Side-chain swaps in a minibinder against a Spo0E-like protein

The target was the Spo0E-like sporulation regulatory protein from Anaerosolibacter.

Target sequence: MHTKESIGMAKLQKLEISIERLRKIMHEKIQRQENLLSPEILTISQQLDKLLNEYDQEVTKAKLAAFSKTLSVML

Starting binder, 79 residues: MSKEDVKELREEIEALGKKEGISKRTAVELIAYYAGTALPPDEVVDLWENPEKLEEYGEKGKEAVEKALEVLKEIKENQ

This is the structural model for those sequences.
């Protein structure tokens, strides 16, 4: 059973998994490289920023939806 | 180890993020991974965002600032 709330939680969970996977990849590549801030590492860092921004947007959406629901119950 | 060192760290991180097109948070996390700090990257980010917590983190906080500044110096020298 999947409600709209359940779909939103699943999206956040997928983002969390992707973020942790990308951090792991970044960390492993740093340990194997002699050059600081290689283009490969910087590309991965930019991808991580994208995922972190998406996560923050989804958290903000969830907070706004909860606030709207609270307000409509009060009215 | 002093609050001036944390201020320098913040300035250098901000410059790096601007230069490389990555967020300040990601720059801190990246530097923490390169430096191999005893503090987890989450806590290095917290320290970067809350410099008054330096004493609260104790020796690990001092180590994190010192190592981060070392890595940033190496990056600048290889520019």
């Amino acid at each position: 059973m999947h409600t709209k709330e359940s779909i939103g939680m699943a999206k956040l969970q997928k983002l969390e998994i992707s973020i942790e996977r990308l951090r792991k990849i970044m960390h492993e590549k740093i340990q194997r490289q002699e050059n600081l801030l290689s283009p490969e590492i910087l590309t991965i860092s930019q991808q991580l920023d994208k995922l972190l921004n998406e996560y923050d947007q989804e958290v903000t959406k969830a907070k706004l939806a909860a606030f709207s629901k609270t307000l409509s119950v009060m009215l | 180890m002093s609050k001036e060192d944390v201020k320098e760290l913040r300035e250098e991180i901000e410059a790096l993020g601007k230069k490389e097109g990555i967020s300040k948070r990601t720059a801190v996390e990246l530097i923490a991974y390169y430096a191999g700090t005893a503090l987890p990257p989450d806590e290095v980010v917290d320290l970067w965002e809350n410099p008054e917590k330096l004493e609260e983190y104790g020796e690990k906080g001092k180590e994190a600032v010192e190592k981060a500044l070392e890595v940033l110096k190496e990056i600048k020298e290889n520019q």

Every structure here is a computer model, and every binding outcome is a prediction drawn from those models rather than a measurement.

Round 1 swapped Leu39Ile in the binder and was predicted to weaken binding. Leu39, in a loop, had no lasting contact with the target, yet the variant could not be placed with confidence. The contacts did not explain this, and the starting design remained the parent sequence.

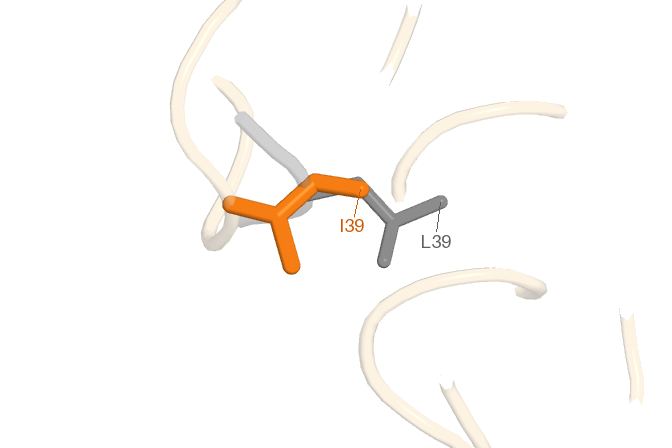
Leu39Ile, with the old side chain gray and the new one orange; target residues, blue in the close-ups, are too distant to be drawn here. Each close-up shows one of several predicted models, with close polar atoms joined by dashes; a bond that most other predictions lack is treated as absent in the text.

In round 2, Thr26Asn and Leu30Gln together ranked worse. Both sat in the binder's second helix, where Thr26 had hydrogen-bonded to target Asp49 and Leu30 had nestled against target Met26, Ile30, Leu37 and Ile41. No reliable binding mode emerged. A polar amide may have suited that oily patch poorly, although either swap could have been responsible.

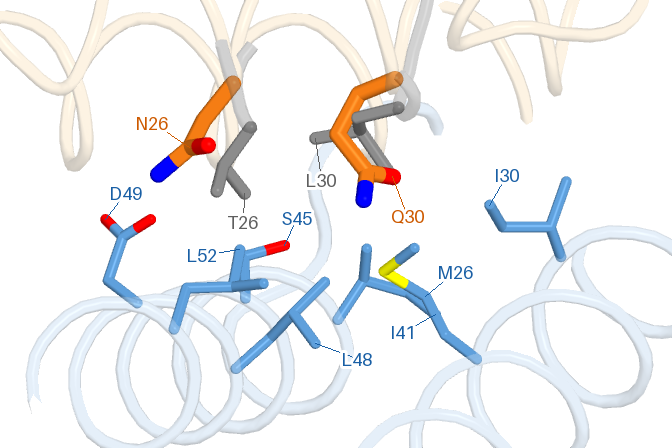
Thr26Asn and Leu30Gln overlaid on the parent's pose, with target Met26, Ile30, Ile41 and Asp49.

Round 3 tried Thr37Val, and predicted affinity was essentially unchanged. Valine replaces threonine's hydroxyl with a methyl group, but neither residue made steady contact with the target from this loop. The swap was not kept.

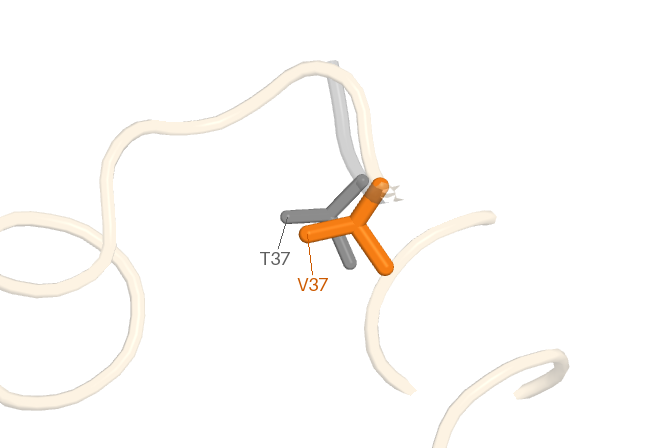
Thr37Val, with no target residue near enough to draw.

Tyr34Ser, in round 4, was predicted to destabilize the complex. The tyrosine, on the second helix, had rested against target Ile30 and Leu36 and hydrogen-bonded to the backbone of target Leu37. With serine the pose was uncertain, perhaps because this parent relied on the ring's reach.

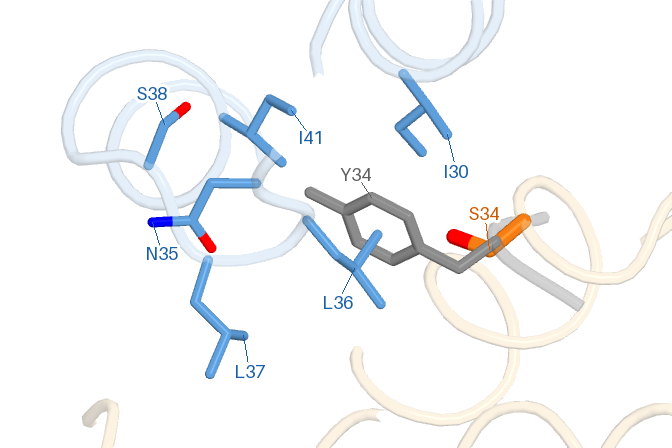
Tyr34Ser with target Ile30, Leu36 and Leu37.

Round 5 combined Ile22Val with Leu30Ala and underperformed in silico. Binder Ile22, in the loop before the second helix, had lain against target Ser45 and Gln46, while Leu30 had covered the hydrophobic patch. Both swaps removed nonpolar bulk, which might explain why the variant found no clear pose.

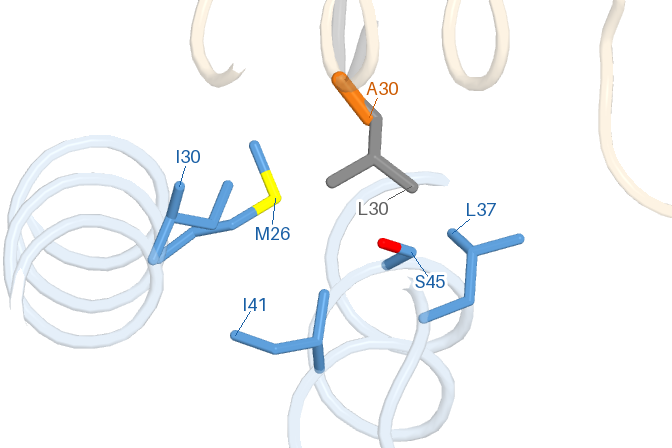
Leu30Ala overlaid on the parent's pose, with target Met26, Ile30, Leu37 and Ile41.

With Glu20Tyr and Ile75Leu in round 6, predicted affinity decreased. Glu20, in the binder's first helix, had leaned on target Leu42, and Ile75, in the fifth, on target Leu36 and Leu37. The modeled complex was too uncertain to show whether the added ring or the altered branching was at fault.

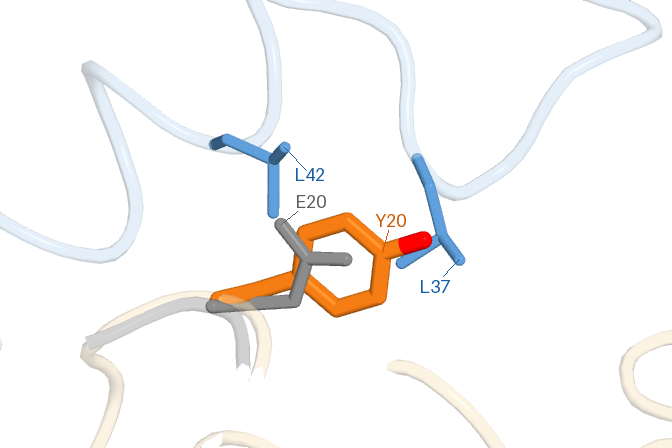
Glu20Tyr with target Leu37 and Leu42.

Round 7 introduced Tyr34Asn, which ranked worse and gave no dependable pose. Asparagine can form hydrogen bonds but is much shorter than tyrosine. Like serine, it may have been unable to replace the contacts with target Ile30, Leu36 and Leu37 in this parent.

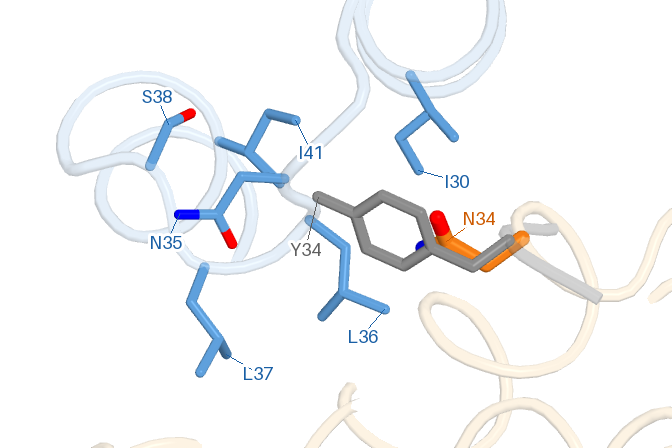
Tyr34Asn beside target Ile30, Leu36 and Leu37.

The round 8 pair, Thr26Tyr and Glu74Trp, was predicted to weaken binding, and its placement was unresolved. Binder Thr26 had fitted against target Ser45 and Asp49, whereas Glu74, in the fifth helix, had only grazed target Leu36. Tyrosine may have been too large to preserve the hydrogen bond to Asp49, but the tryptophan could also have contributed.

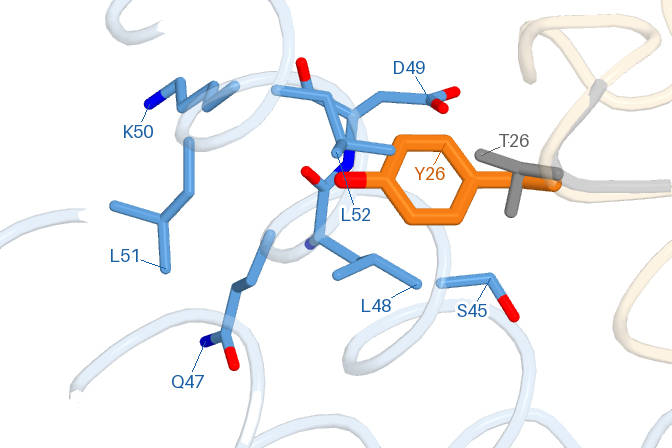
Thr26Tyr overlaid on the parent's pose, with target Ser45, Leu48, Asp49 and Leu52.

In round 9, Glu29Trp with Leu30Tyr underperformed in silico. Glu29, on the binder's second helix, had formed a salt bridge with target Arg23, which uncharged tryptophan cannot do. Tyrosine also brought a rigid ring to the patch that leucine had filled. Either change could account for the lack of a convincing pose.

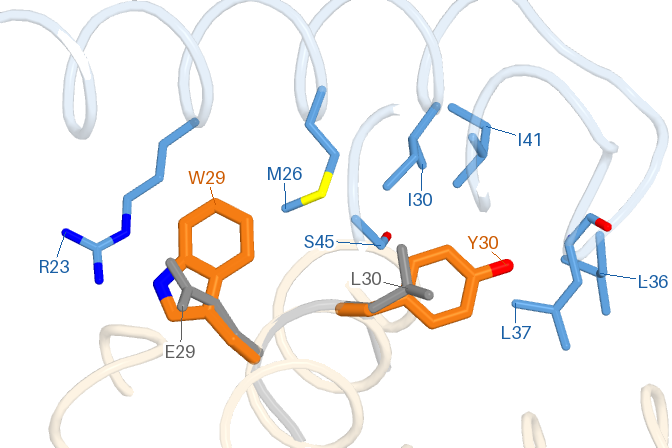
Glu29Trp and Leu30Tyr overlaid on the parent's pose, with target Arg23, Met26, Ile30 and Ile41.

Round 10 paired Gly21Tyr with Arg25Lys and was predicted to destabilize the complex, leaving the binding mode unclear. The binder's loop glycine had just brushed target Gln46 and Asp49, and Arg25, on the second helix, had sat near the similarly charged target Arg23. Lysine retained that positive charge, while losing glycine may have strained the loop.

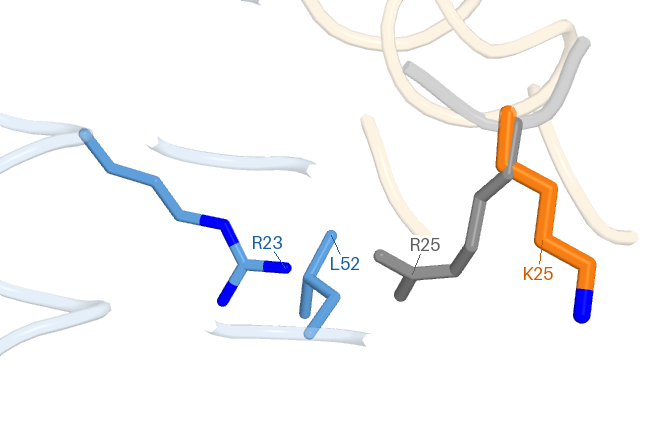
Arg25Lys overlaid on the parent's pose, with target Arg23 and Leu52.

Tyr33Val and Ala35Thr, in round 11, were predicted to strengthen binding greatly. Both lay in the second helix. Tyr33 had contacted target Met26, His27 and Ile30, and valine kept the contacts with His27 and Ile30. Position 35 had no steady partner before or after.

Elsewhere, binder Glu29 gained a hydrogen bond to target His27, binder Tyr34 moved its hydrogen bond from the backbone of target Leu37 to that of Glu34, and binder Ile75 lost its packing against target Leu36. The smaller valine may have let the helix settle differently, although the swaps were not tested separately. This variant became the parent sequence.

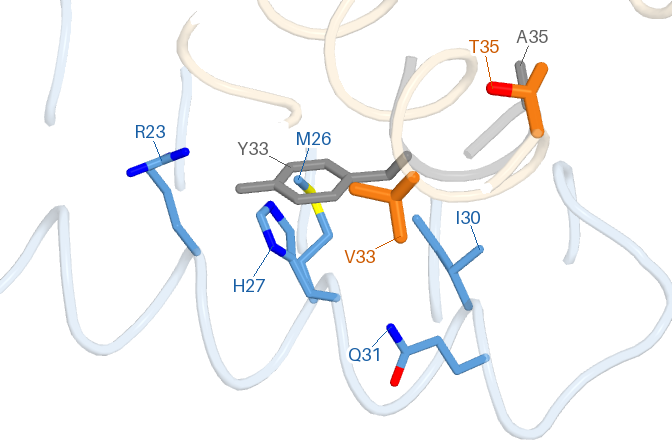
Tyr33Val and Ala35Thr with target Met26, His27 and Ile30.

Round 12 tested Val33Leu, and predicted affinity decreased sharply. Valine had tucked against target His27 and Ile30, but with leucine no trustworthy pose was found. Since both are hydrophobic, the site seemed to favor valine's compact shape, and the swap was dropped.

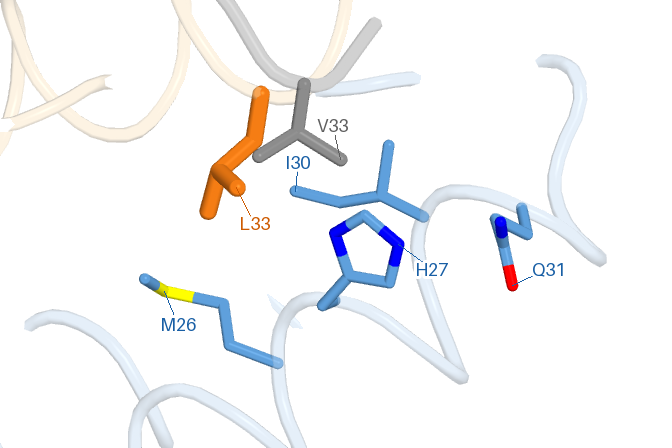
Val33Leu with target Met26, His27, Ile30 and Gln31.

Asp42Thr ranked worse in round 13. In this parent, Asp42 on the binder's third helix formed a salt bridge with target Arg23. Threonine made no stable contact, and binder Glu29 also stopped packing against that arginine, suggesting that the negative charge helped hold this region together.

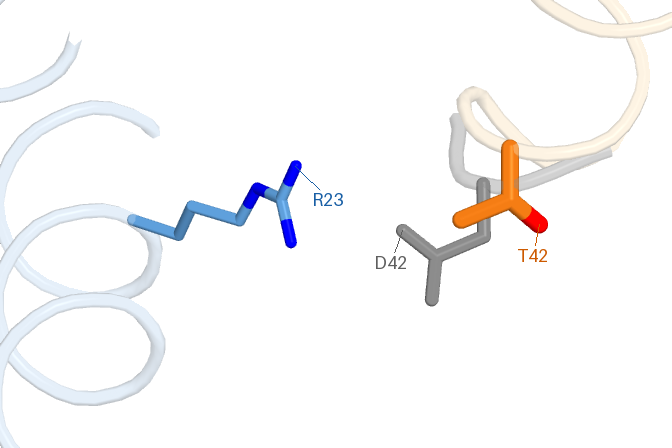
Asp42Thr with target Arg23.

Round 14 brought Val28Lys and Tyr34Asp, which outperformed the parent sequence in silico. Position 28, in the second helix, had no steady target contact with either residue. Asp34 still met target Ile30 and Leu36 but lacked tyrosine's hydrogen bond to the backbone of target Glu34. Binder Leu30 gained contact with target Leu36, while binder Leu16 lost contact with target Leu37.

These contacts did not clearly explain the gain. Serine and asparagine had underperformed at position 34, so aspartate's charge, the accompanying lysine or the changed parent may have mattered. Both swaps were carried forward.

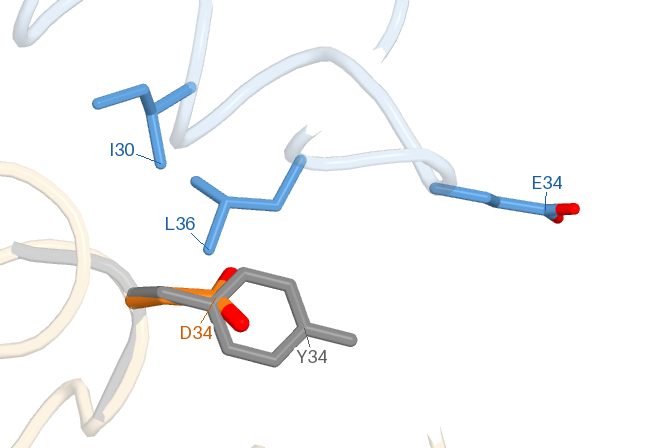
Tyr34Asp with target Ile30, Glu34 and Leu36.

In round 15, Ile22Pro and Arg25His ranked far worse, with no credible pose. Binder Ile22 had been resting on target Ser45, and Arg25 on target Leu52. Proline could have distorted the loop, and histidine lacks the long stem with which arginine may have reached the leucine.

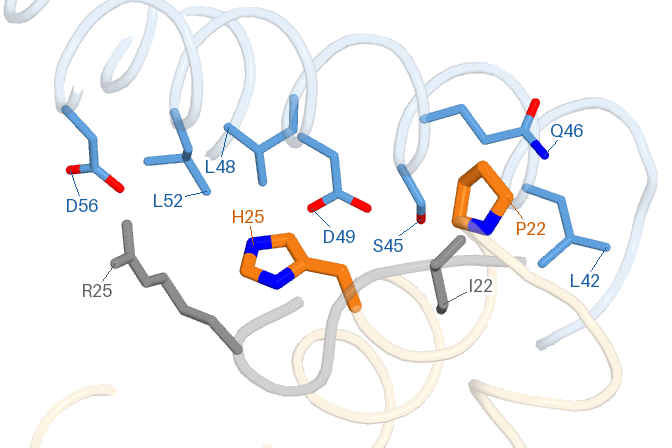
Ile22Pro and Arg25His overlaid on the parent's pose, with target Ser45, Asp49 and Leu52.

Round 16 combined Ile22Tyr with Asp34Tyr and was predicted to destabilize the complex substantially. Tyr22 added target Leu42 to the existing Ser45 contact, and Tyr34 regained its hydrogen bond to the backbone of target Glu34. However, binder Ser23 lost its backbone hydrogen bond to target Asp49, and binder Pro41 left target His27. The rings may have gained local contacts by displacing more useful ones.

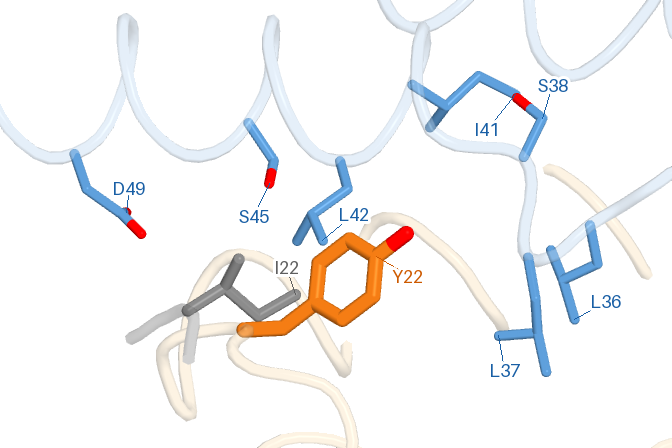
Ile22Tyr with target Leu42, Ser45 and Asp49.

With Ile75Leu and Gln79Met, round 17 underperformed in silico by a wide margin. Ile75 had only skimmed target Leu36 and Leu37, and leucine pressed more firmly on Leu37. The binder's terminal residue 79 grazed that leucine before and after. Meanwhile, binder Leu30 lost target Ile41 and Pro41 lost target His27, so closer contact at the edge may have cost packing at the center.

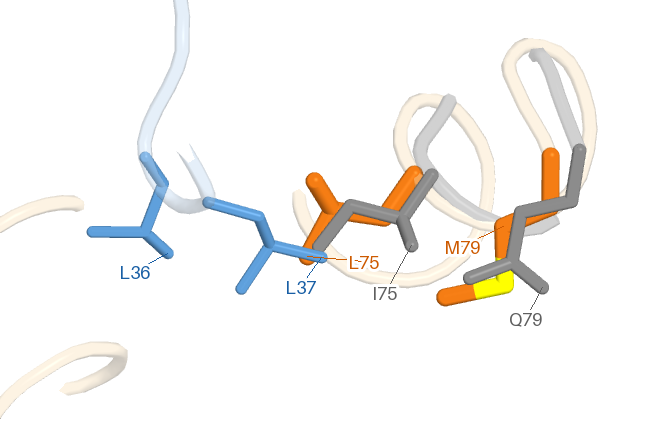
Ile75Leu and Gln79Met with target Leu36 and Leu37.

Round 18 made the swap Val71Ile, and predicted affinity increased. Both residues only lightly touched target Leu36 from the fifth helix, so the contacts offered no clear explanation. The extra carbon may have improved packing within the binder. This variant became the parent sequence.

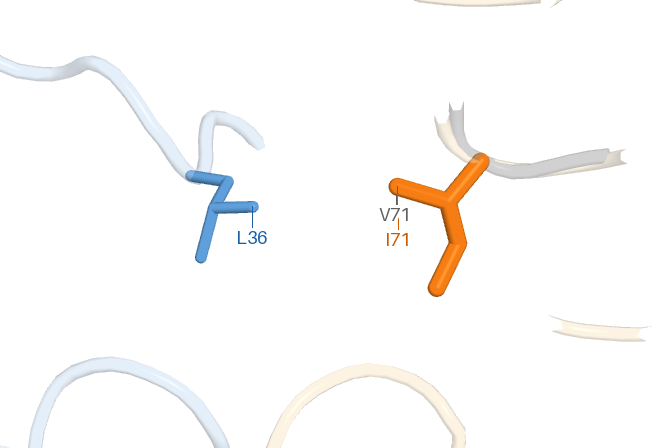
Val71Ile with target Leu36.

Ile22Leu, in round 19, was predicted to weaken binding greatly. Isoleucine had contacted target Leu42 and Ser45, whereas leucine contacted Ser45 and Gln46, and binder Thr26 gained packing against target Asp49. The two side chains are isomers, so branching seemed to matter more than size or hydrophobicity. The swap was discarded.

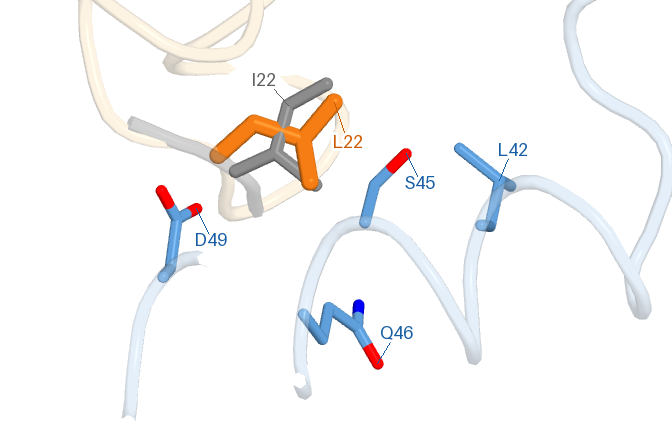
Ile22Leu with target Leu42, Ser45, Gln46 and Asp49.

The best design overall came from round 18 and carried Val28Lys, Tyr33Val, Tyr34Asp, Ala35Thr and Val71Ile. It ranked far better than the starting binder and had a confidently modeled interface.

Best sequence: MSKEDVKELREEIEALGKKEGISKRTAKELIAVDTGTALPPDEVVDLWENPEKLEEYGEKGKEAVEKALEILKEIKENQ

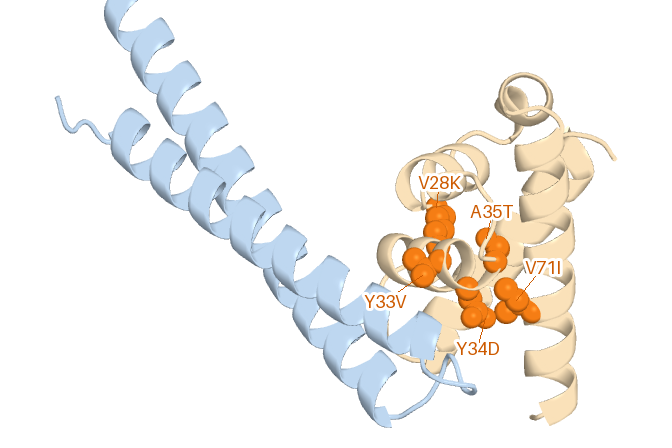
The whole final complex, with the target pale blue, the binder pale orange and side chains that differ from the start as orange spheres.

The predictions favored a binder whose second helix fitted snugly over the target's hydrophobic patch. Binder Leu30 covered target Met26, Ile30, Leu36 and Ile41, and compact Val33 met target His27 and Ile30. Isoleucine was preferred at binder position 22, against target Leu42 and Ser45, and at 71, near target Leu36, while Ile75 rested on target Leu37. Aspartate suited position 34, but was tested only alongside Lys28.

Around that patch, the models favored acidic side chains at binder positions 29 and 42 to pair with target Arg23, with Glu29 also bonding to target His27. Small hydroxyl-bearing residues, binder Ser23 and Thr26, supplied hydrogen bonds to target Asp49.

The clearest changes to avoid were leucine at binder position 22 or 33, loss of the charge at 42 and, in the starting background, isoleucine at 39 or serine or asparagine at 34. Replacing Thr26, Glu29 or Leu30, or adding aromatic rings, was also disfavored, though only ever in paired swaps. Overall, the predictions favored close fit and preserved polar contacts over added bulk.